# Side-chain chemistry of a minibinder against a TipAS domain

A surface that mixes hydrophobic and charged side chains poses a double problem. A binder has to cover the nonpolar groups closely enough to displace water, while leaving each nearby polar group either solvated or suitably paired. The largely helical site considered here, on a TipAS antibiotic-recognition domain-containing protein from Morganellaceae, is such a surface.

The target sequence is: MIKLSQEQVGKFIDAEDEAYITNVRKQIQSEHAELVRDESEQSLHKRLKEAYLDLIDMGFKDEKLIRSYLYLVAFNRNYHASPEIKNMLNAGDNPEQQYRDYLLILDNLMKRKH

The starting design is a 76-residue minibinder that meets the site with two helices, two strands and a loop. Its sequence is: MEKRSLKFTARELRKLLEIDYLLYSFMAKIKEKEGNSEEAEEYAEKARDTFDELMELADKYPDNGDEIIVLEAYLD

Predicted starting complex, target first:
């Protein structure tokens, strides 16, 4: 019984959160199998769960934004650990709004190229 | 009509865009292997656009990673 290690004291997951993470993982495996083909289902699930719980702790509530972030985590194993991503999310008082703003600004930069 | 903006150092923005470039490049390769040429081209275009932005950033701030860059967009 060590899935709640000393490093994880204070973190808690309920059945609804586990079902959501499973749903996201299955969607990624179904729609984008080649992106995660070399990773075990257990390893992918663990990475998504860890990122999900961190997003909830930061106050994320918008399901579409959470799913978007988890897709990026699945596709890039270092995304959630990246100091640049963490700094961007924590640069203001509302990490969810920072992520939403970053996605909007990135889209605007890309449209400018055309 | 609401304006949204974020501030970055040139170093931060470069590193964020490098991450996005690698992601888009990887996605394009995967979609091509899946035989989904339409999505592959969409990601390839995003990768090219991101690379162009990286080149512009390098030209504007070749030696000054601490310069503050403000980027803006408007909500539709």
């Amino acid at each position: 019984m060590i899935k709640l290690s000393q490093e994880q004291v204070g973190k808690f997951i309920d059945a609804e959160d586990e079902a959501y993470i499973t749903n996201v993982r299955k969607q990624i495996q179904s729609e984008h199998a080649e992106l995660v083909r070399d990773e075990s289902e257990q390893s992918l699930h663990k990475r998504l769960k860890e990122a999900y719980l961190d997003l909830i702790d930061m106050g994320f509530k918008d399901e579409k934004l959470i799913r978007s972030y988890l897709y990026l985590v699945a596709f890039n194993r270092n995304y959630h650990a990246s100091p640049e991503i963490k700094n961007m999310l924590n640069a203001g008082d509302n990490p969810e709004q920072q992520y939403r703003d970053y996605l909007l600004i990135l889209d605007n930069l890309m449209k400018r190229k055309h | 009509m609401e304006k949204r903006s974020l501030k970055f150092t040139a170093r931060e923005l470069r590193k964020l865009l490098e991450i996005d470039y690698l992601l888009y490049s990887f996605m394009a390769k995967i979609k091509e292997k899946e035989g989904n040429s339409e999505e592959a081209e969409e990601y390839a275009e995003k990768a090219r656009d991101t690379f162009d932005e990286l080149m512009e950033l390098a030209d504007k701030y070749p030696d000054n990673g601490d310069e503050i860059i403000v980027l803006e967009a408007y909500l539709d």

All structures and effects on binding described here are inferred by computation, and none has been observed experimentally. Each mutant carries one binder mutation and is compared with the baseline, the best design up to that point.

## Phe26Ile

Phe26Ile is predicted to be neutral, and the starting design remains the baseline. In the binder's first helix, Phe26 rests against target Leu35, and isoleucine does the same. Nearby, binder Lys33 gains a salt bridge to target Glu34, while binder Ile30 loses touch with that glutamate. An aromatic ring appears unnecessary for covering the target leucine.

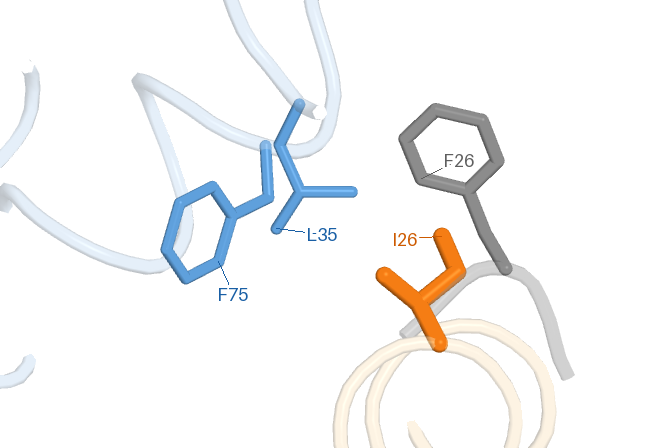
Phe26Ile beside target Leu35 and Phe75, with the old side chain in gray, the new one in orange and target residues in blue. Each close-up shows one of several predicted models, with close polar atoms joined by dashes; the text follows the consensus of the predictions, so the two can differ.

## Leu16His

The Leu16His mutant is less likely to bind, by the model, and is set aside. Leu16, in the binder's first helix, lies against target Glu84, Ile85 and Tyr102. The mutant cannot be placed reliably on the target, so its contacts are unknown. Plausibly, a polar imidazole is a poor substitute for leucine beside an isoleucine and an aromatic ring.

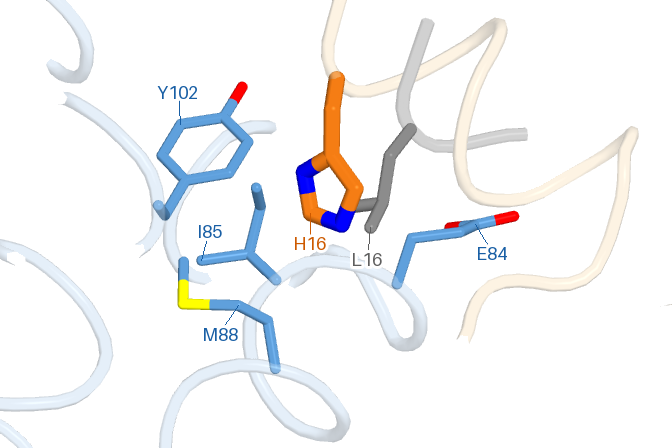
Leu16His with target Glu84, Ile85, Met88 and Tyr102.

## Leu75Tyr

Leu75Tyr is predicted to strengthen binding, and this mutant becomes the baseline. In the loop at the binder's C-terminal end, leucine touches only target Leu104. Tyrosine keeps that contact, lies against target Arg100, and hydrogen bonds to target Gln97 and Asp101, including the aspartate's backbone. Elsewhere, binder Phe26 now meets target Phe75, and binder Ala73 meets target Asp101. A ring with a polar tip seems well matched to a spot where nonpolar and polar groups adjoin.

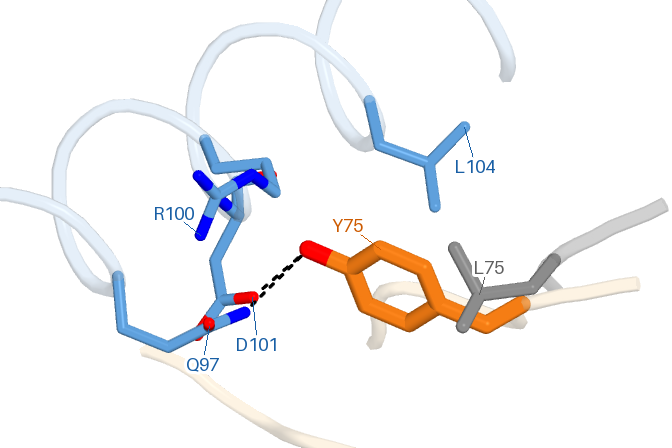
Leu75Tyr with target Gln97, Arg100, Asp101 and Leu104.

## Leu16His in the Tyr75 background

On the new baseline, Leu16His is again predicted to be deleterious, so leucine stays. This time the histidine can be located: it hydrogen bonds to the backbone of target Glu84 and touches target Ile85, Met88 and Tyr102. Binder Tyr74 also gains a backbone hydrogen bond to target Asn108. Added hydrogen bonds need not be a net gain, because polar groups give up water to form them, and that cost may outweigh the benefit here.

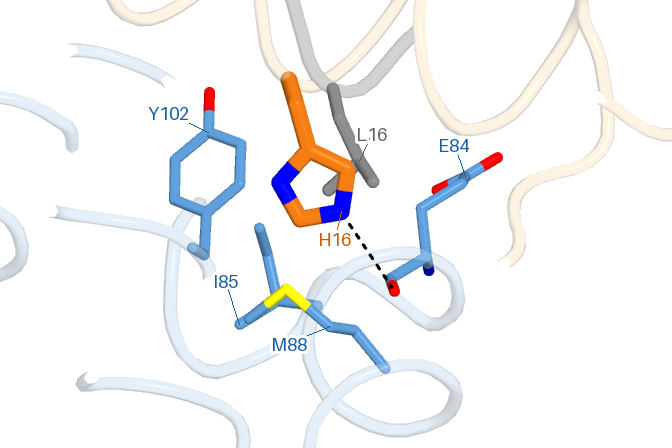
Leu16His in the Tyr75 background, with target Glu84, Ile85, Met88 and Tyr102.

## Glu56Asp

Glu56Asp scores about level with the baseline and is not adopted. In the baseline model, Glu56 of the binder's second helix forms salt bridges with target Arg112 and Lys113. Aspartate, shorter by a methylene, pairs with the lysine alone. The link to the arginine therefore seems dispensable, at least while the negative charge remains.

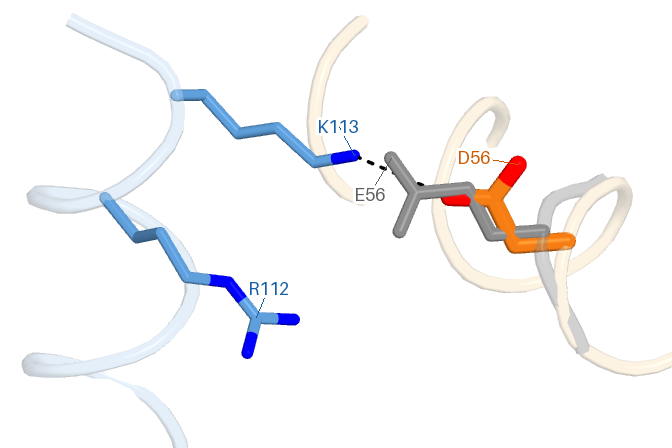
Glu56Asp with target Arg112 and Lys113.

## Lys33Ser

Predicted binding hardly changes with Lys33Ser, and the baseline stands. Lys33, late in the binder's first helix, leans on target Glu34 and forms a salt bridge with it, whereas serine makes no lasting contact. The bridge from binder Lys15 to target Glu84 also disappears. Ion pairs open to water often contribute little, which may explain why these are so easily spared.

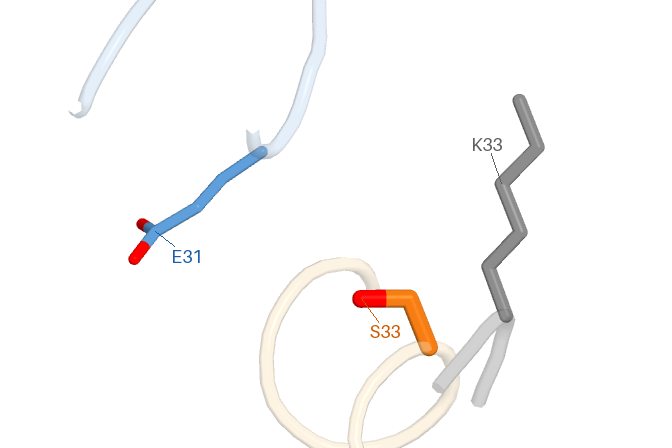
Lys33Ser near target Glu31, with the old binder superimposed on the new pose.

## Asp20Tyr

Asp20Tyr is predicted to weaken binding greatly, and aspartate is retained. From the binder's first helix, Asp20 hydrogen bonds to target Tyr102 and touches target Leu106. No dependable arrangement emerges for the mutant complex. The much larger tyrosine may crowd the site, forfeit the hydrogen bond, or both, and this one substitution cannot separate those possibilities.

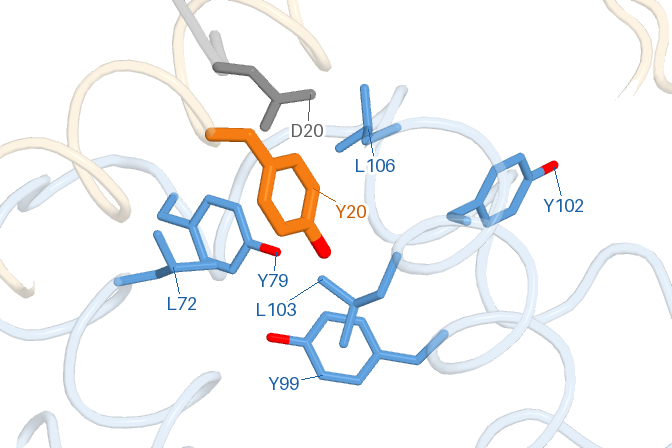
Asp20Tyr among target Leu72, Tyr79, Tyr99, Tyr102, Leu103 and Leu106.

## Leu6Tyr

The Leu6Tyr mutant scores far below the baseline and is dropped. Leu6 extends from the binder's first strand to target Asp101, Tyr102 and Ile105. With tyrosine there, the binder's position becomes uncertain. One reasonable inference is that the space against this target helix fits a compact aliphatic group and cannot take a long, rigid phenol.

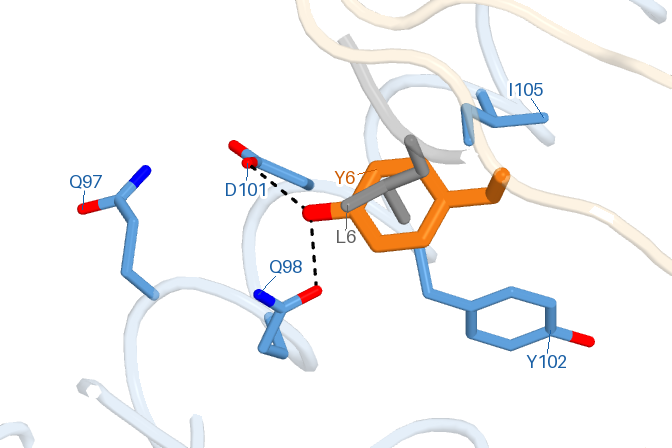
Leu6Tyr with target Gln97, Gln98, Asp101, Tyr102 and Ile105.

## Tyr75Phe

By the model, Tyr75Phe makes the design far less likely to bind, so tyrosine stays in the binder's loop. The mutation removes only the hydroxyl, and with it the side chain's ability to hydrogen bond to target Gln97 and Asp101. The mutant has no trustworthy placement from which to read new contacts. The result suggests that a wholly nonpolar ring is poorly suited to these polar neighbors.

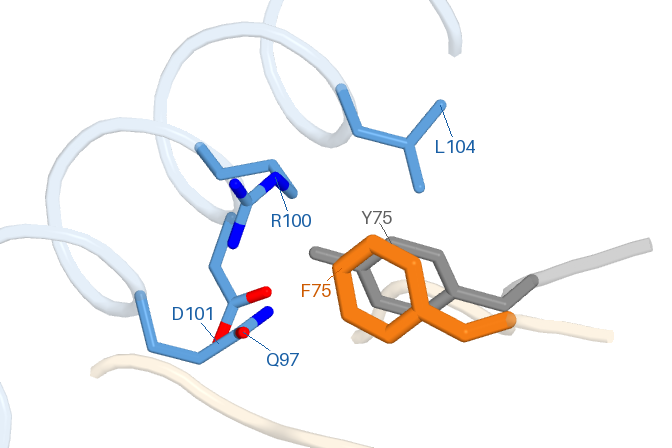
Binder mutation Tyr75Phe with target Gln97, Arg100, Asp101 and Leu104.

## Ile19Phe

Ile19Phe is predicted to be strongly beneficial and joins Tyr75 in the baseline. Isoleucine at this position in the binder's first helix reaches only target Tyr79. Phenylalanine keeps that partner and extends to target Asn76, Ser82 and Ile85. Binder Leu16 also gains contact with target Met88, although binder Lys15 loses its salt bridge to target Glu84. The broad ring probably fills space that isoleucine leaves open, burying more surface without adding a polar group to desolvate.

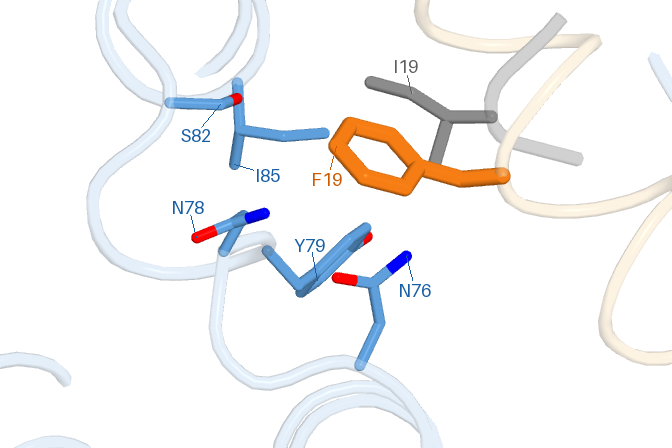
Ile19Phe with target Asn76, Asn78, Tyr79, Ser82 and Ile85.

## Arg4Tyr

With Arg4Tyr, predicted binding weakens sharply, and the baseline is unchanged. Arg4, on the binder's first strand, lies along target Gln97 and Asp101 and forms a salt bridge with the latter. The model finds no convincing fit for the mutant. Tyrosine has neither arginine's charge nor its flexible reach, and either loss could be responsible.

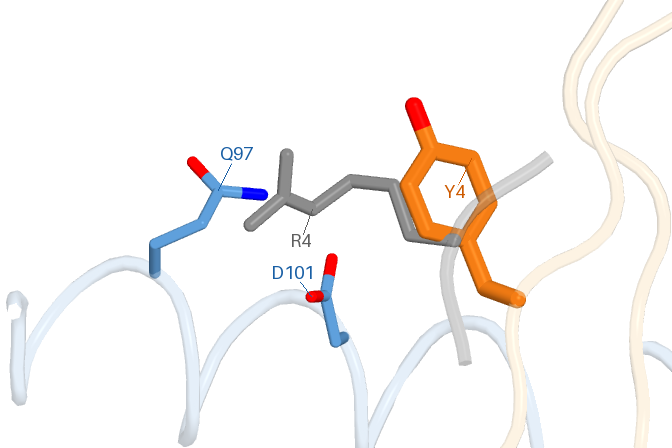
Arg4Tyr with target Gln97 and Asp101.

## Lys33Arg

Lys33Arg is predicted to be neutral, so lysine remains. Either basic side chain forms a salt bridge from the binder's first helix to target Glu34. Since serine does about as well without that bridge, this position appears to have little influence on the interface.

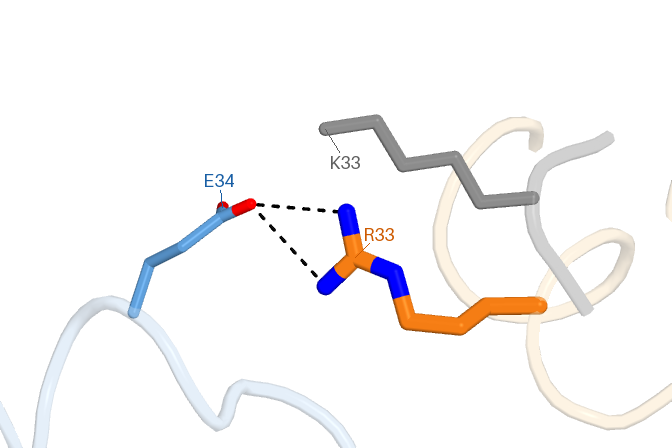
Lys33Arg with target Glu34.

## Phe19Gln

Phe19Gln scores far below the baseline and is not carried forward. Of the ring's target partners, Asn76, Tyr79, Ser82 and Ile85, glutamine retains only Tyr79. The changes spread along the binder's first helix: Leu16 trades target Met88 for target Glu84, and binder Leu22 and Phe26 both lose target Phe75. Taken with the isoleucine comparison, this suggests that a large, flat nonpolar group both fills the site and helps seat the surrounding helix.

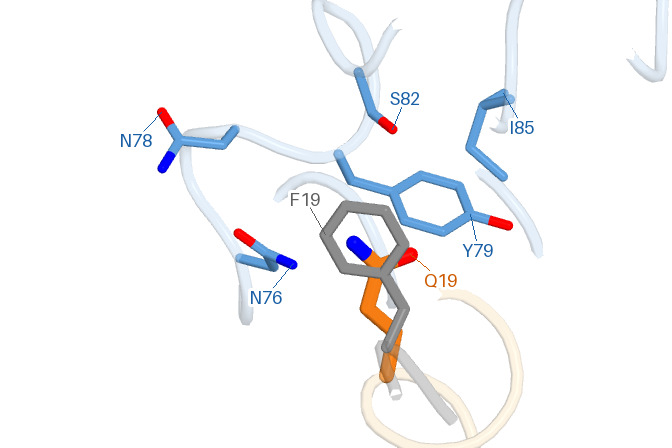
Phe19Gln with target Asn76, Asn78, Tyr79, Ser82 and Ile85.

## Tyr75Glu

The Tyr75Glu mutant is about as likely to bind as the baseline, by the model, and tyrosine is kept. Glutamate still touches target Leu104 but loses the contact with target Arg100 and the hydrogen bonds to target Gln97 and Asp101. Binder Met27, Lys33 and Tyr74 gain packing against target Phe75, Glu34 and Asn108, respectively, while binder Leu22 leaves target Phe75.

The tyrosine's hydrogen bonds thus appear dispensable, at least with binder Phe19 present. A preference for a polar tip would fit all the residues tried here, but the contacts do not explain why phenylalanine fares so much worse than glutamate.

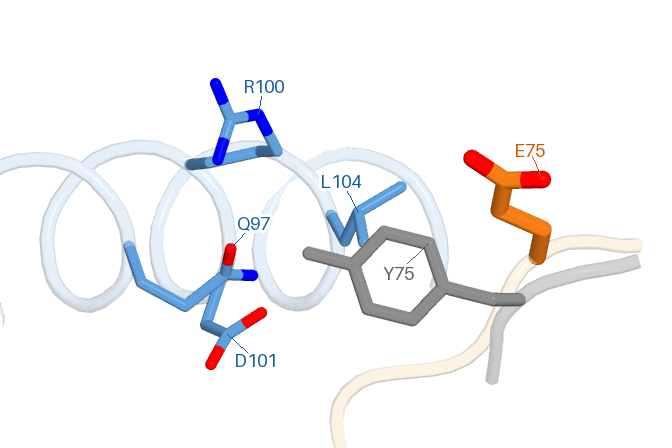
Tyr75Glu with target Gln97, Arg100, Asp101 and Leu104.

## Leu23Phe

Leu23Phe scores above the baseline and is carried forward alongside binder Phe19 and Tyr75. From the binder's first helix, both leucine and phenylalanine rest on target Leu72 and Phe75. The only added contact lies elsewhere, between binder Leu16 and target Glu84. With the local partners unchanged, the predicted gain may come from closer fit, perhaps helped by contact between aromatic rings.

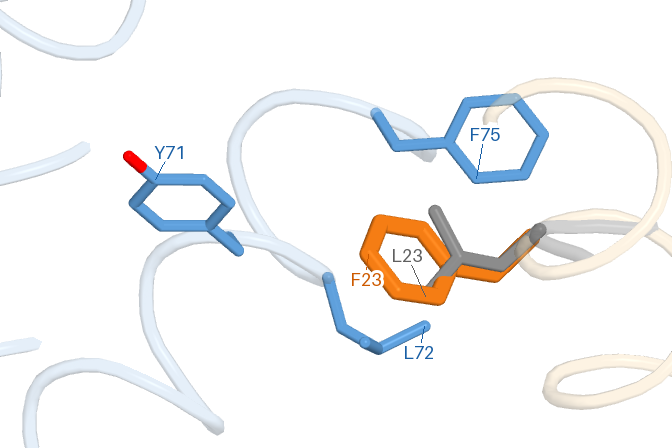
Leu23Phe with target Tyr71, Leu72 and Phe75.

## Ala73Gly

Ala73Gly has little predicted effect on binding, and alanine stays. On the binder's second strand, Ala73 sits against target Asp101, Leu104 and Ile105, whereas glycine only grazes target Leu104, Ile105 and Asn108. Binder Tyr74 gains a backbone hydrogen bond to target Asn108, while binder Arg4 loses target Gln97 and binder Tyr75 loses its bond to the backbone of target Asp101. The methyl group may contribute little, or these adjustments may offset its loss.

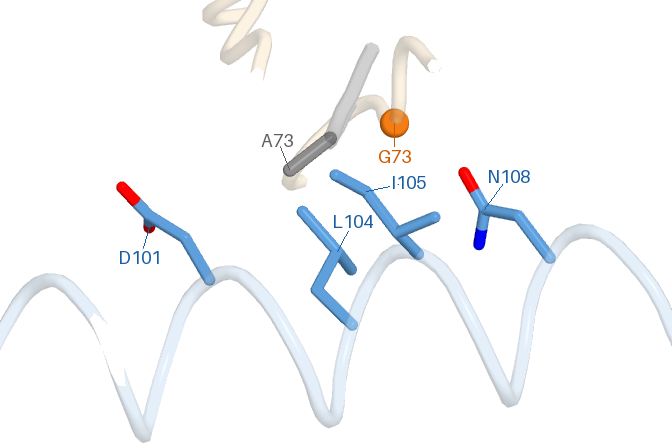
Ala73Gly with target Asp101, Leu104, Ile105 and Asn108.

## Phe23Ser

Phe23Ser is predicted to weaken binding and is set aside. Where the ring presses against target Leu72 and Phe75, serine merely brushes those residues and target Asn76. Binder Leu22 and Phe26 also lose target Phe75, and binder Leu16 loses target Glu84. New contacts from binder Met27 to target Phe75 and from binder Ile30 to target His32 apparently fail to make up for the missing nonpolar bulk.

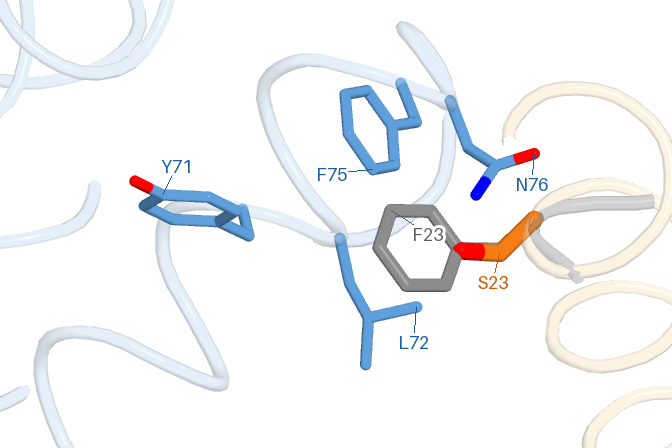
Phe23Ser with target Tyr71, Leu72, Phe75 and Asn76.

## Phe8Asp

Phe8Asp is predicted to be highly deleterious, so the baseline holds. Phe8, on the binder's first strand, lies against target Tyr102, which binder Leu6, Leu16 and Asp20 also contact. The mutant complex is too uncertain for its contacts to be read. Aspartate probably removes nonpolar cover from the tyrosine while bringing a charge into a largely hydrophobic cluster.

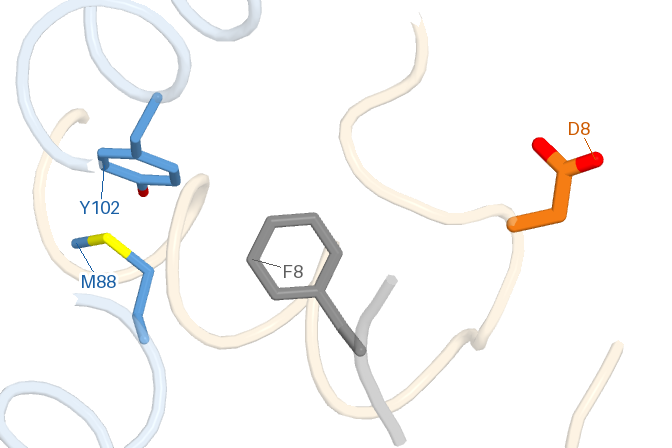
Phe8Asp with target Met88 and Tyr102, the mutant superimposed on the earlier design's pose.

## Phe23Ile

The Phe23Ile mutant is far less likely to bind, by the model, and phenylalanine is retained. Isoleucine still meets target Leu72 and Phe75, but binder Leu22 and Phe26 lose target Phe75, and binder Leu16 loses target Met88. Branching next to the backbone may alter how the helix sits. Hydrophobicity alone seems insufficient, since even serine is less damaging in the predictions, a difference the contacts do not fully explain.

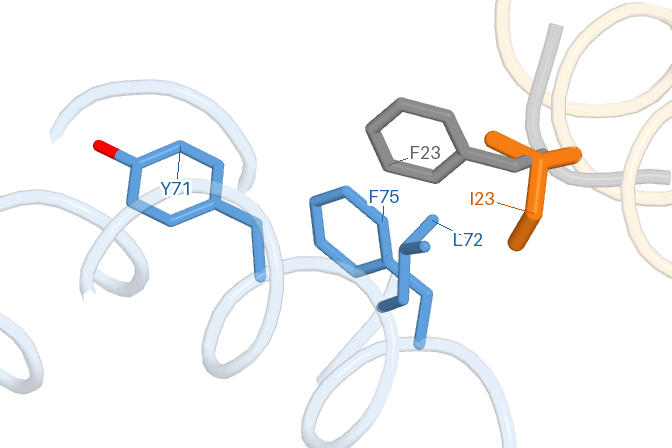
Phe23Ile with target Tyr71, Leu72 and Phe75.

## The design with Ile19Phe, Leu23Phe and Leu75Tyr

The best design of the series combines Ile19Phe, Leu23Phe and Leu75Tyr. It scores far above the starting design, and its interface is predicted with confidence.

Its sequence is: MEKRSLKFTARELRKLLEFDYLFYSFMAKIKEKEGNSEEAEEYAEKARDTFDELMELADKYPDNGDEIIVLEAYYD

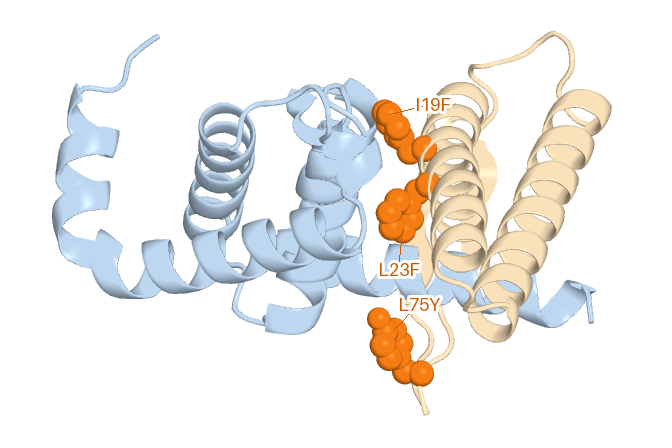
The whole final complex, with the target in pale blue, the binder in pale orange and the side chains that differ from the start as orange spheres.

## What this target wants from a binder

The predictions favor a closely fitted nonpolar face on the binder's first helix. Phenylalanine is preferred at position 19, against target Asn76, Tyr79, Ser82 and Ile85, and at position 23, against target Leu72 and Phe75. Around target Tyr102, they favor keeping binder Leu6, Phe8 and Leu16, together with the small hydrogen-bonding Asp20.

Near target Asp101, the favored chemistry is more polar: arginine at binder position 4 and a polar-tipped side chain at binder position 75, where tyrosine and glutamate do about equally well. Binder positions 26, 33, 56 and 73 tolerate the substitutions tried, without predicted gain.

In the binder, the predictions argue against polar replacements at positions 8, 16, 19 and 23, isoleucine at 19 or 23, and phenylalanine at 75. They also disfavor tyrosine at 4, 6 and 20, so aromatic bulk is best reserved for places where the target appears to offer both room and compatible neighbors.